Interviewer: The target is bacterial deoxyuridine 5'-triphosphate nucleotidohydrolase.

Target sequence: MENFKVKLLREDARLPYKATAGAAAYDLYSANAEDIVLKPGEYAGVPSGIAIELPSERYVALVFSRSGHGVKHGVSLSNSVGVIDSDYRGEITVGLINHGHEPFTVSHGDRIAQLMIIELASLGMVESDELCDTERGAGGFGSTGR

Starting antibody Fv, numbered sequentially along each chain: VH: QVQLVQSGAEVKKPGASVKVSCKASGYLSILAEIHWVRQAPGQGLEYMGWIILLLPGTNYAQKFQGRVTMTRDTSISTVYMEVRRLRSDDTAVYYCATEDEFEEVWGQGTLVTVSS VL: DIVMTQSPSSLSASVGDRVTITCRASQNIRYYLHWYQHEPGKAPKLLIYAASSLKGGVTSRFSGSGSGTDFTLTISTLQPEDFATYYCLQDKEELETFGGGTKVDIK

Computed backbone of the complex, before any changes:
Amino acid sequence: MENFKVKLLREDARLPYKATAGAAAYDLYSANAEDIVLKPGEYAGVPSGIAIELPSERYVALVFSRSGHGVKHGVSLSNSVGVIDSDYRGEITVGLINHGHEPFTVSHGDRIAQLMIIELASLGMVESDELCDTERGAGGFGSTGR
Amino acid sequence: QVQLVQSGAEVKKPGASVKVSCKASGYLSILAEIHWVRQAPGQGLEYMGWIILLLPGTNYAQKFQGRVTMTRDTSISTVYMEVRRLRSDDTAVYYCATEDEFEEVWGQGTLVTVSS
Amino acid sequence: DIVMTQSPSSLSASVGDRVTITCRASQNIRYYLHWYQHEPGKAPKLLIYAASSLKGGVTSRFSGSGSGTDFTLTISTLQPEDFATYYCLQDKEELETFGGGTKVDIK
Repeated sequence: MENFKVKLLREDARLPYKATAGAAAYDLYSANAEDIVLKPGEYAGVPSGIAIELPSERYVALVFSRSGHGVKHGVSLSNSVGVIDSDYRGEITVGLINHGHEPFTVSHGDRIAQLMIIELASLGMVESDELCDTERGAGGFGSTGR
Repeated sequence: QVQLVQSGAEVKKPGASVKVSCKASGYLSILAEIHWVRQAPGQGLEYMGWIILLLPGTNYAQKFQGRVTMTRDTSISTVYMEVRRLRSDDTAVYYCATEDEFEEVWGQGTLVTVSS
Repeated sequence: DIVMTQSPSSLSASVGDRVTITCRASQNIRYYLHWYQHEPGKAPKLLIYAASSLKGGVTSRFSGSGSGTDFTLTISTLQPEDFATYYCLQDKEELETFGGGTKVDIK
């Protein structure tokens, strides 16, 4: 089993948590010393208190919104999905934005996002004037009419 | 808009198993969780756990650990919740639920009756 | 698991009454507390999220207050359609838990 390394950058930072070994994503926790209050429309970077080392450049780490934040708080990641390249060793900072109608507070130890590690395909890009057709194609119904 | 459609009512004997399906239609985010909740007659709502449809990921409430298994078939956008070694107190309406970006969506519920 | 304790377990009230339902969490959940209305034969309906925020489309007769461990759902002027069971739910942790419910019966 191949591993990635996690460094705790702050005294009370929490390691990412995965409910089962086979789960796709880890929970990420906030490590802010003081509450961060997001008024409606505001955004802020929330420190996770961790840095990671991926095994090689074949991997990337992705950061996704926490379940429940969208519907029940109006909060999402400010950049939709965070991308952490394999050579980044800085603190993982989660950008949160409040689309809701009420202030949202991030306190230390809150579950703020999800972290997923994926392997990148090794593909080259080639410009082409043509693409092969599929049943799905570029359009809607393939109706012949009557 | 996401919709959840569950399988029909079932009647089972004690000791048997039941597998309830929940089919999602519409867009789900890649890590969207599908939650399972039940209500026995005359009882409150009871949280059972969650499963991610599109990627691996499950978590079970401690009461159900070991008796409940959640599985998925991404080819038909369906998750399953199985309760084994059924007892009479497993008689309940079982619900699946999920969130799209802005709305909470519930299945219609599946009545499972366990009777000897 | 975080235990959610609701009170009362049931109550009887008349149309027009002010109804108050309480929920206590076994540990600090700040405002990760939500209120649901449930009628038999229907799916649960989200009323209040994040302790005090009214879900869109829900009548303003419903309100929520509290934070930390103690929370209150209030129905200001009970209507016939409010005859249901009400649940608090916490999602502070990855595994959610419901309170035991409060059945509101018309007197």

Designer: All structures and outcomes here are computed predictions, untested by experiment.

Interviewer: The first variant makes heavy Asp100→Glu and light Ser53→Phe. What happens?

Designer: Heavy Asp100 only grazes target Val71, as light Ser53 does target Glu102. Predicted affinity falls, and no reliable binding pose emerges. The larger side chains may not fit, but such faint contacts explain little. The starting design remains the current lead.

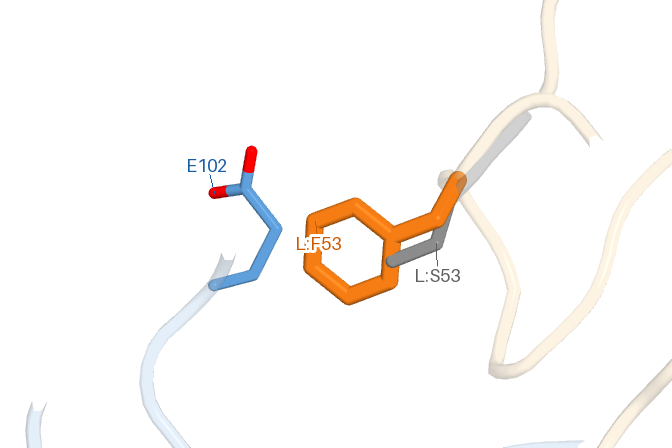
Light Ser53→Phe near target Glu102, with the old side chain gray, the new one orange and the target blue. These views use one predicted model apiece and draw its polar contacts as dashes; some don't hold up in repeat predictions, and the text doesn't count them.

Interviewer: What about heavy Glu101→Phe with light Tyr32→Phe?

Designer: Heavy Glu101 brushes target Gly70 and Val71, while light Tyr32 rests against target Arg66 and His73. The pair is predicted to weaken binding and is dropped. The pose becomes uncertain; the missing tyrosine hydroxyl could matter, as could the new heavy-chain ring.

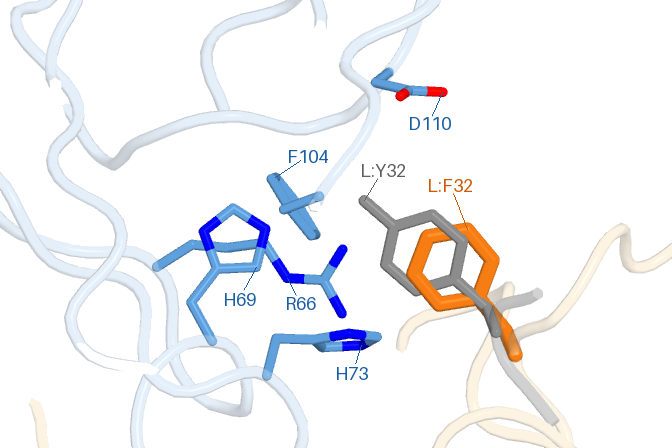
Light Tyr32→Phe among target Arg66, His69, His73 and Asp110.

Interviewer: And heavy Glu101→Lys with light His34→Thr?

Designer: Heavy Glu101 has those same faint contacts, and light His34 lies against target Lys72. This variant is superior by the score and becomes the current lead. Both new side chains make little contact, but heavy Phe102 now meets target Gly70 and Gly74, and light Ala50 forms a backbone hydrogen bond with target Lys72. That lysine loses its bonds to heavy Glu104 and light Tyr36. The benefit may come from this resettling, though neither change can be credited alone.

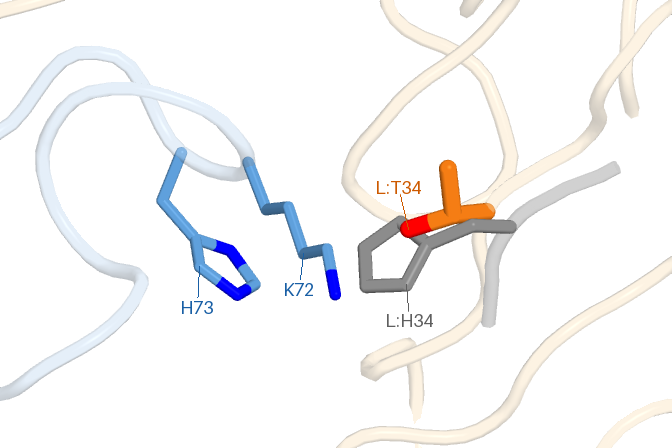
Light His34→Thr beside target Lys72 and His73.

Interviewer: How do heavy Ile30→Leu and heavy Pro56→His fare?

Designer: Heavy Ile30 sits against target Phe64, and heavy Pro56 shares a backbone hydrogen bond with target Ala24. Predicted affinity falls sharply, with no dependable pose, so neither is kept. Proline may hold its loop in shape for that bond, and isoleucine's branching may suit the ring.

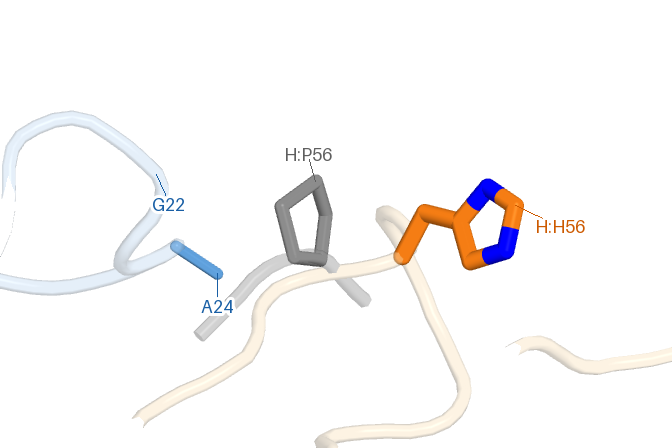
Heavy Pro56→His near target Gly22 and Ala24.

Interviewer: What comes of heavy Glu104→Leu with light Glu94→Leu?

Designer: Heavy Glu104 now only skims target Val71 and Lys72, and light Glu94 lies near target Asp27, another negative charge. The pair is predicted to be very harmful and is discarded. No trustworthy pose results. Removing the repulsion is not enough here, perhaps because leucine suits one or both polar surroundings poorly.

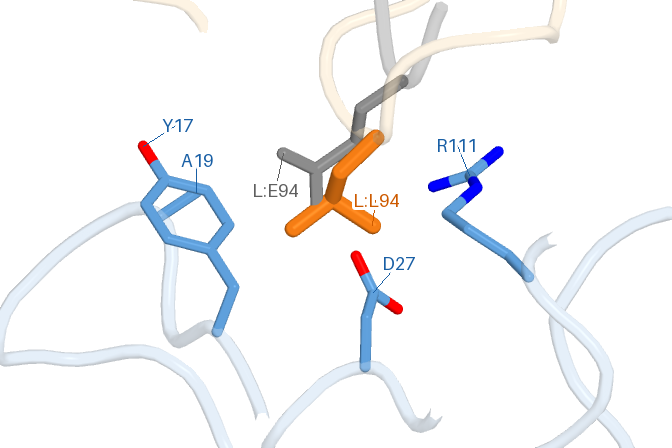
Light Glu94→Leu with target Tyr17, Ala19, Asp27 and Arg111.

Interviewer: What about light Tyr31→Trp and light Tyr32→Gln?

Designer: Light Tyr31 contacts target Phe104 and Thr105, hydrogen-bonding to the latter's backbone. Light Tyr32 lies against target Arg66, His73 and Asp110, bonding to the aspartate. The variant is inferior by the score, so the current lead stands. Tryptophan meets target His73 and Phe104 without the hydrogen bond, and glutamine scarcely reaches target His73. Losing the ring at light 32 is a plausible cost.

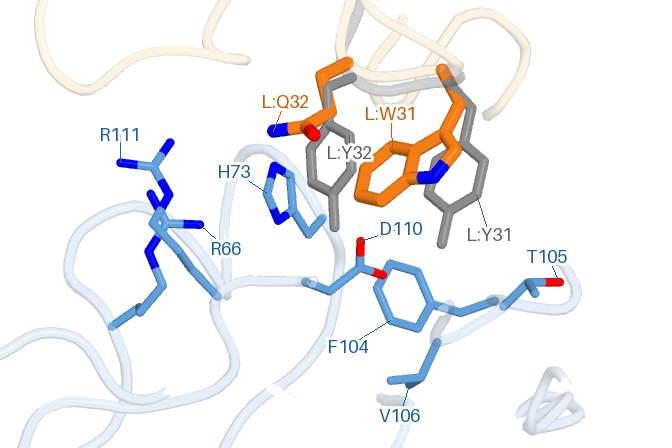
Light Tyr31→Trp and Tyr32→Gln among target Arg66, His73, Phe104, Thr105 and Asp110.

Interviewer: And light Arg30→Met with light Tyr49→Arg?

Designer: Light Arg30 forms a salt bridge with target Asp110 and a hydrogen bond with target Ser107. Light Tyr49, in the framework, leans on target Lys72 and His73. These changes are predicted to impair binding severely and are dropped. The pose is unresolved, but methionine cannot keep the salt bridge, and the new arginine may repel the target lysine.

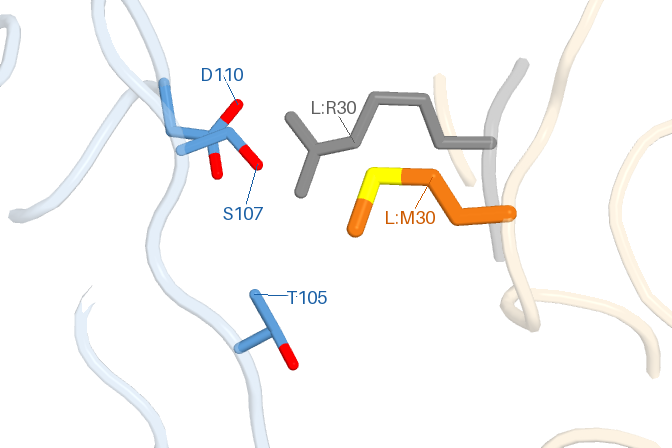
Light Arg30→Met near target Thr105, Ser107 and Asp110.

Interviewer: What do heavy Thr58→Phe and light Asp91→Trp do?

Designer: Heavy Thr58 grazes target Ala19 and Thr20. Light Asp91, in CDR-L3, has a salt bridge to target Arg66, contact with target Lys72, and hydrogen bonds to target Arg66, His73 and Arg111. Predicted affinity falls, and neither is kept. Phenylalanine rests on target Thr20 and tryptophan on target Lys72 and His73, but the salt bridge disappears, as does heavy Glu33's bond to target Ser67. Added bulk probably cannot repay those polar losses.

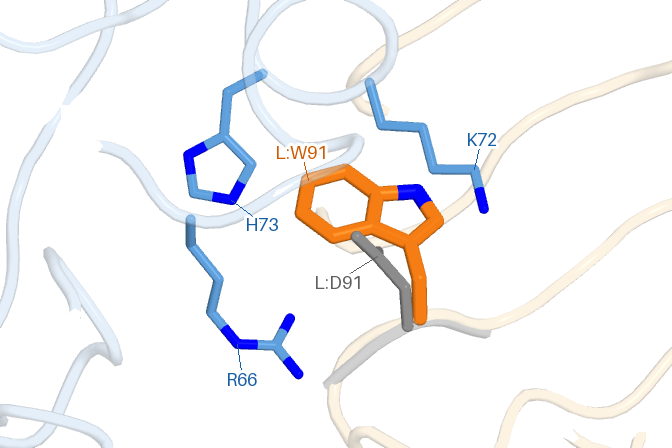
Light Asp91→Trp beside target Arg66, Lys72 and His73.

Interviewer: How about light Ala50→Ser with light Asp91→Ser?

Designer: Light Ala50 has its backbone bond to target Lys72, and light Asp91 holds the network just described. This variant is far inferior by the score and is set aside. It has no reliable pose, though a second setback on replacing the aspartate suggests that its charge matters in this basic patch.

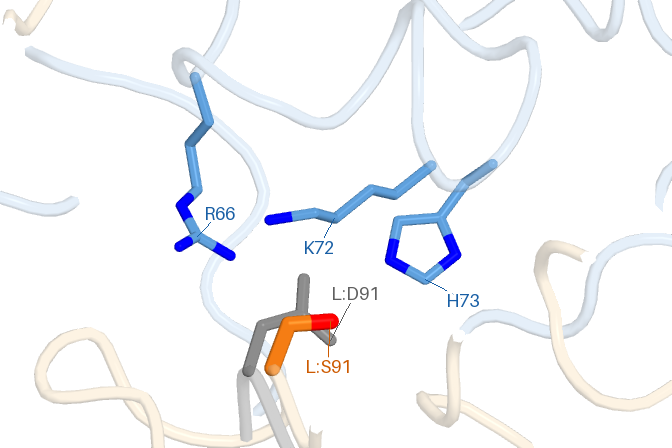
Light Asp91→Ser beside target Arg66, Lys72 and His73.

Interviewer: What happens with light Tyr31→Asn and light Tyr49→Pro?

Designer: Light Tyr31 engages target Phe104 and Thr105, and light Tyr49 covers target Lys72 and His73. Together the changes are predicted to strengthen binding, and both enter the current lead. Asparagine only brushes target His73, while proline stays against target Lys72. Light Tyr32 trades its packing against target Asp110 for packing and a hydrogen bond with target His69. Light Ala50 loses its backbone bond but meets target His73. Smaller residues may let their neighbours settle more favorably.

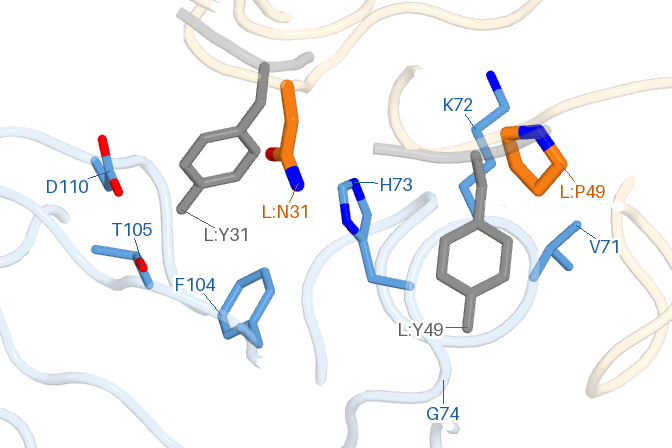
Light Tyr49→Pro and Tyr31→Asn with target Lys72, His73, Phe104 and Thr105.

Interviewer: And heavy Thr58→Gln with light Glu94→His?

Designer: Heavy Thr58 hardly reaches target Ala19 and Thr20, while light Glu94 presses against target Arg111 and the like-charged Asp27. Predicted affinity rises, making this the current lead. Glutamine stays peripheral, but histidine hydrogen-bonds to target Asp27 and keeps the arginine contact. Exchanging repulsion for a bond, which leucine could not supply, is the likely reason, although that change is not isolated.

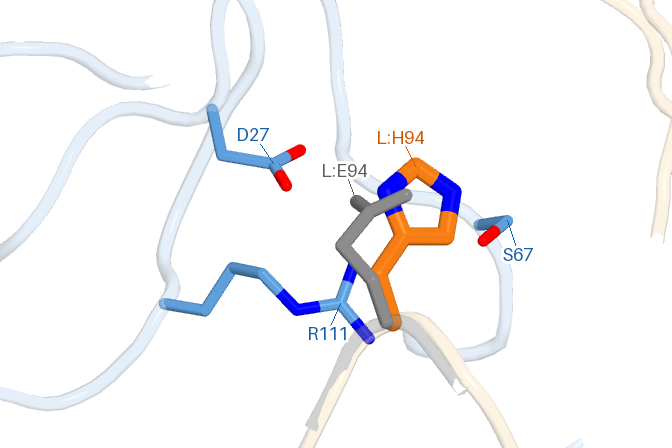
Light Glu94→His near target Asp27, Ser67 and Arg111.

Interviewer: What of light Ala50→Met and light Glu96→Tyr?

Designer: In the current lead, light Ala50 makes only glancing contact with target Lys72 and His73, and light Glu96 with that lysine. The pair is predicted to weaken binding greatly and is dropped. Methionine reaches target His73 and Phe104, tyrosine skims target Ser67, and light Tyr32 loses its packing against target His69. Crowding is possible, but the contacts hardly explain so large a fall.

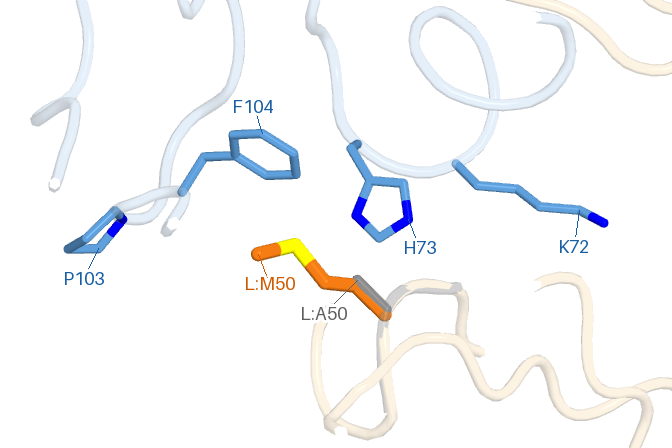
Light Ala50→Met among target Lys72, His73, Pro103 and Phe104.

Interviewer: How do heavy Ser29→Pro and light Arg30→Gln compare?

Designer: Heavy Ser29 has no lasting target contact, whereas light Arg30 bonds to target Thr105, Ser107 and Asp110. The pair is predicted to be harmless, with no clear gain, so the current lead stays. Proline makes no steady contact either. Glutamine hydrogen-bonds to target Asp110, and light Lys92 takes over the salt bridge, which probably compensates.

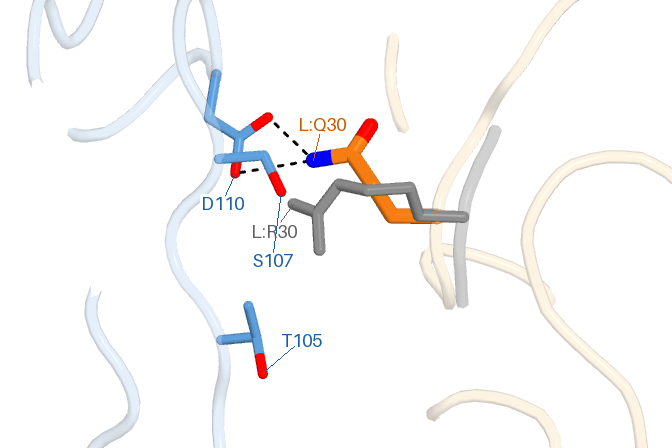
Light Arg30→Gln near target Thr105, Ser107 and Asp110.

Interviewer: What about light Asn31→Asp with light Ser53→Asn?

Designer: Light Asn31 brushes target His73, and light Ser53 brushes target Glu102. The variant is predicted to impair binding and is not kept. The new asparagine lies against target Glu102, and aspartate still only grazes target His73. Light Tyr32 loses its packing with target His69, and light Glu93 its backbone bond to target Arg111, so the cost may be indirect.

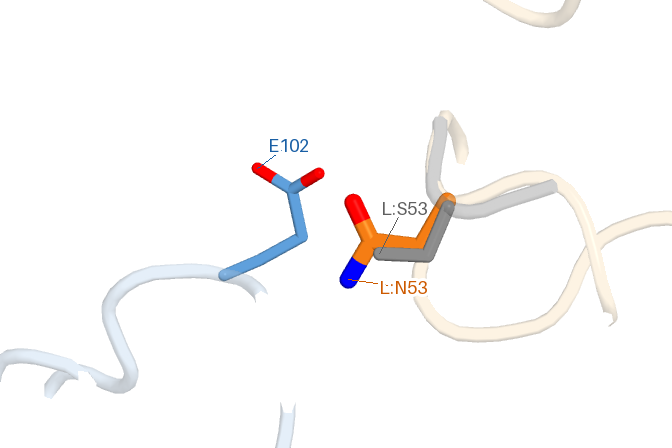
Light Ser53→Asn beside target Glu102.

Interviewer: And heavy Gly57→Phe with heavy Glu99→Leu?

Designer: Heavy Gly57 just reaches target Ala23. Heavy Glu99 contacts target Ser67 and Val71 and hydrogen-bonds to the backbone of target Gly68. Predicted affinity falls steeply, leaving no credible pose, and both are dropped. Leucine's side chain cannot make that bond, and phenylalanine may strain or crowd CDR-H2.

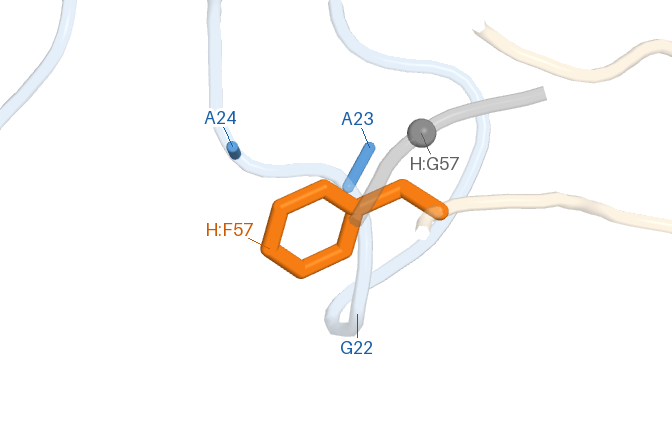
Heavy Gly57→Phe near target Gly22, Ala23 and Ala24.

Interviewer: Which design is best overall?

Designer: The one carrying heavy Thr58→Gln and Glu101→Lys with light Tyr31→Asn, His34→Thr, Tyr49→Pro and Glu94→His. It is far superior to the start by the score, with a confidently predicted interface.

Its sequence: VH: QVQLVQSGAEVKKPGASVKVSCKASGYLSILAEIHWVRQAPGQGLEYMGWIILLLPGQNYAQKFQGRVTMTRDTSISTVYMEVRRLRSDDTAVYYCATEDKFEEVWGQGTLVTVSS VL: DIVMTQSPSSLSASVGDRVTITCRASQNIRNYLTWYQHEPGKAPKLLIPAASSLKGGVTSRFSGSGSGTDFTLTISTLQPEDFATYYCLQDKEHLETFGGGTKVDIK

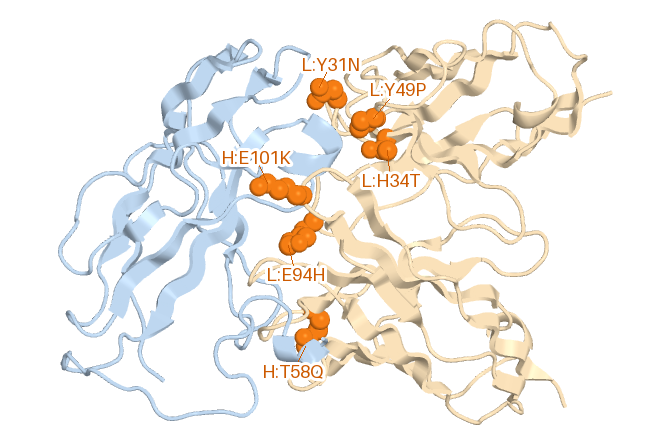
The whole final complex, with the target pale blue, the binder pale orange and the changed side chains as orange spheres.

Interviewer: What does this target want from a binder?

Designer: The changes come in pairs, so individual roles are inferred. On the light chain, the predictions favor an acidic Asp91 facing target Arg66 and Lys72, a tyrosine at 32 against target His69 and His73, and a hydrogen-bonding partner such as His94 for target Asp27. Light 30 suits a polar partner for target Asp110, either arginine or glutamine. Compact residues are favored at light 31, 34, 49 and 50, around target Lys72 and His73.

On the heavy chain, they favor hydrophobic Ile30, Leu31 and Leu55 over the patch containing target Phe64 and Met116, Pro56 beside target Ala24, and Glu33 and Glu99 bonding to target Ser67 and Gly68.

They disfavor replacing the charged contacts with hydrophobic side chains, placing like charges together, and adding bulk at light 50, light 53 or heavy 57, where faint contact need not mean spare room.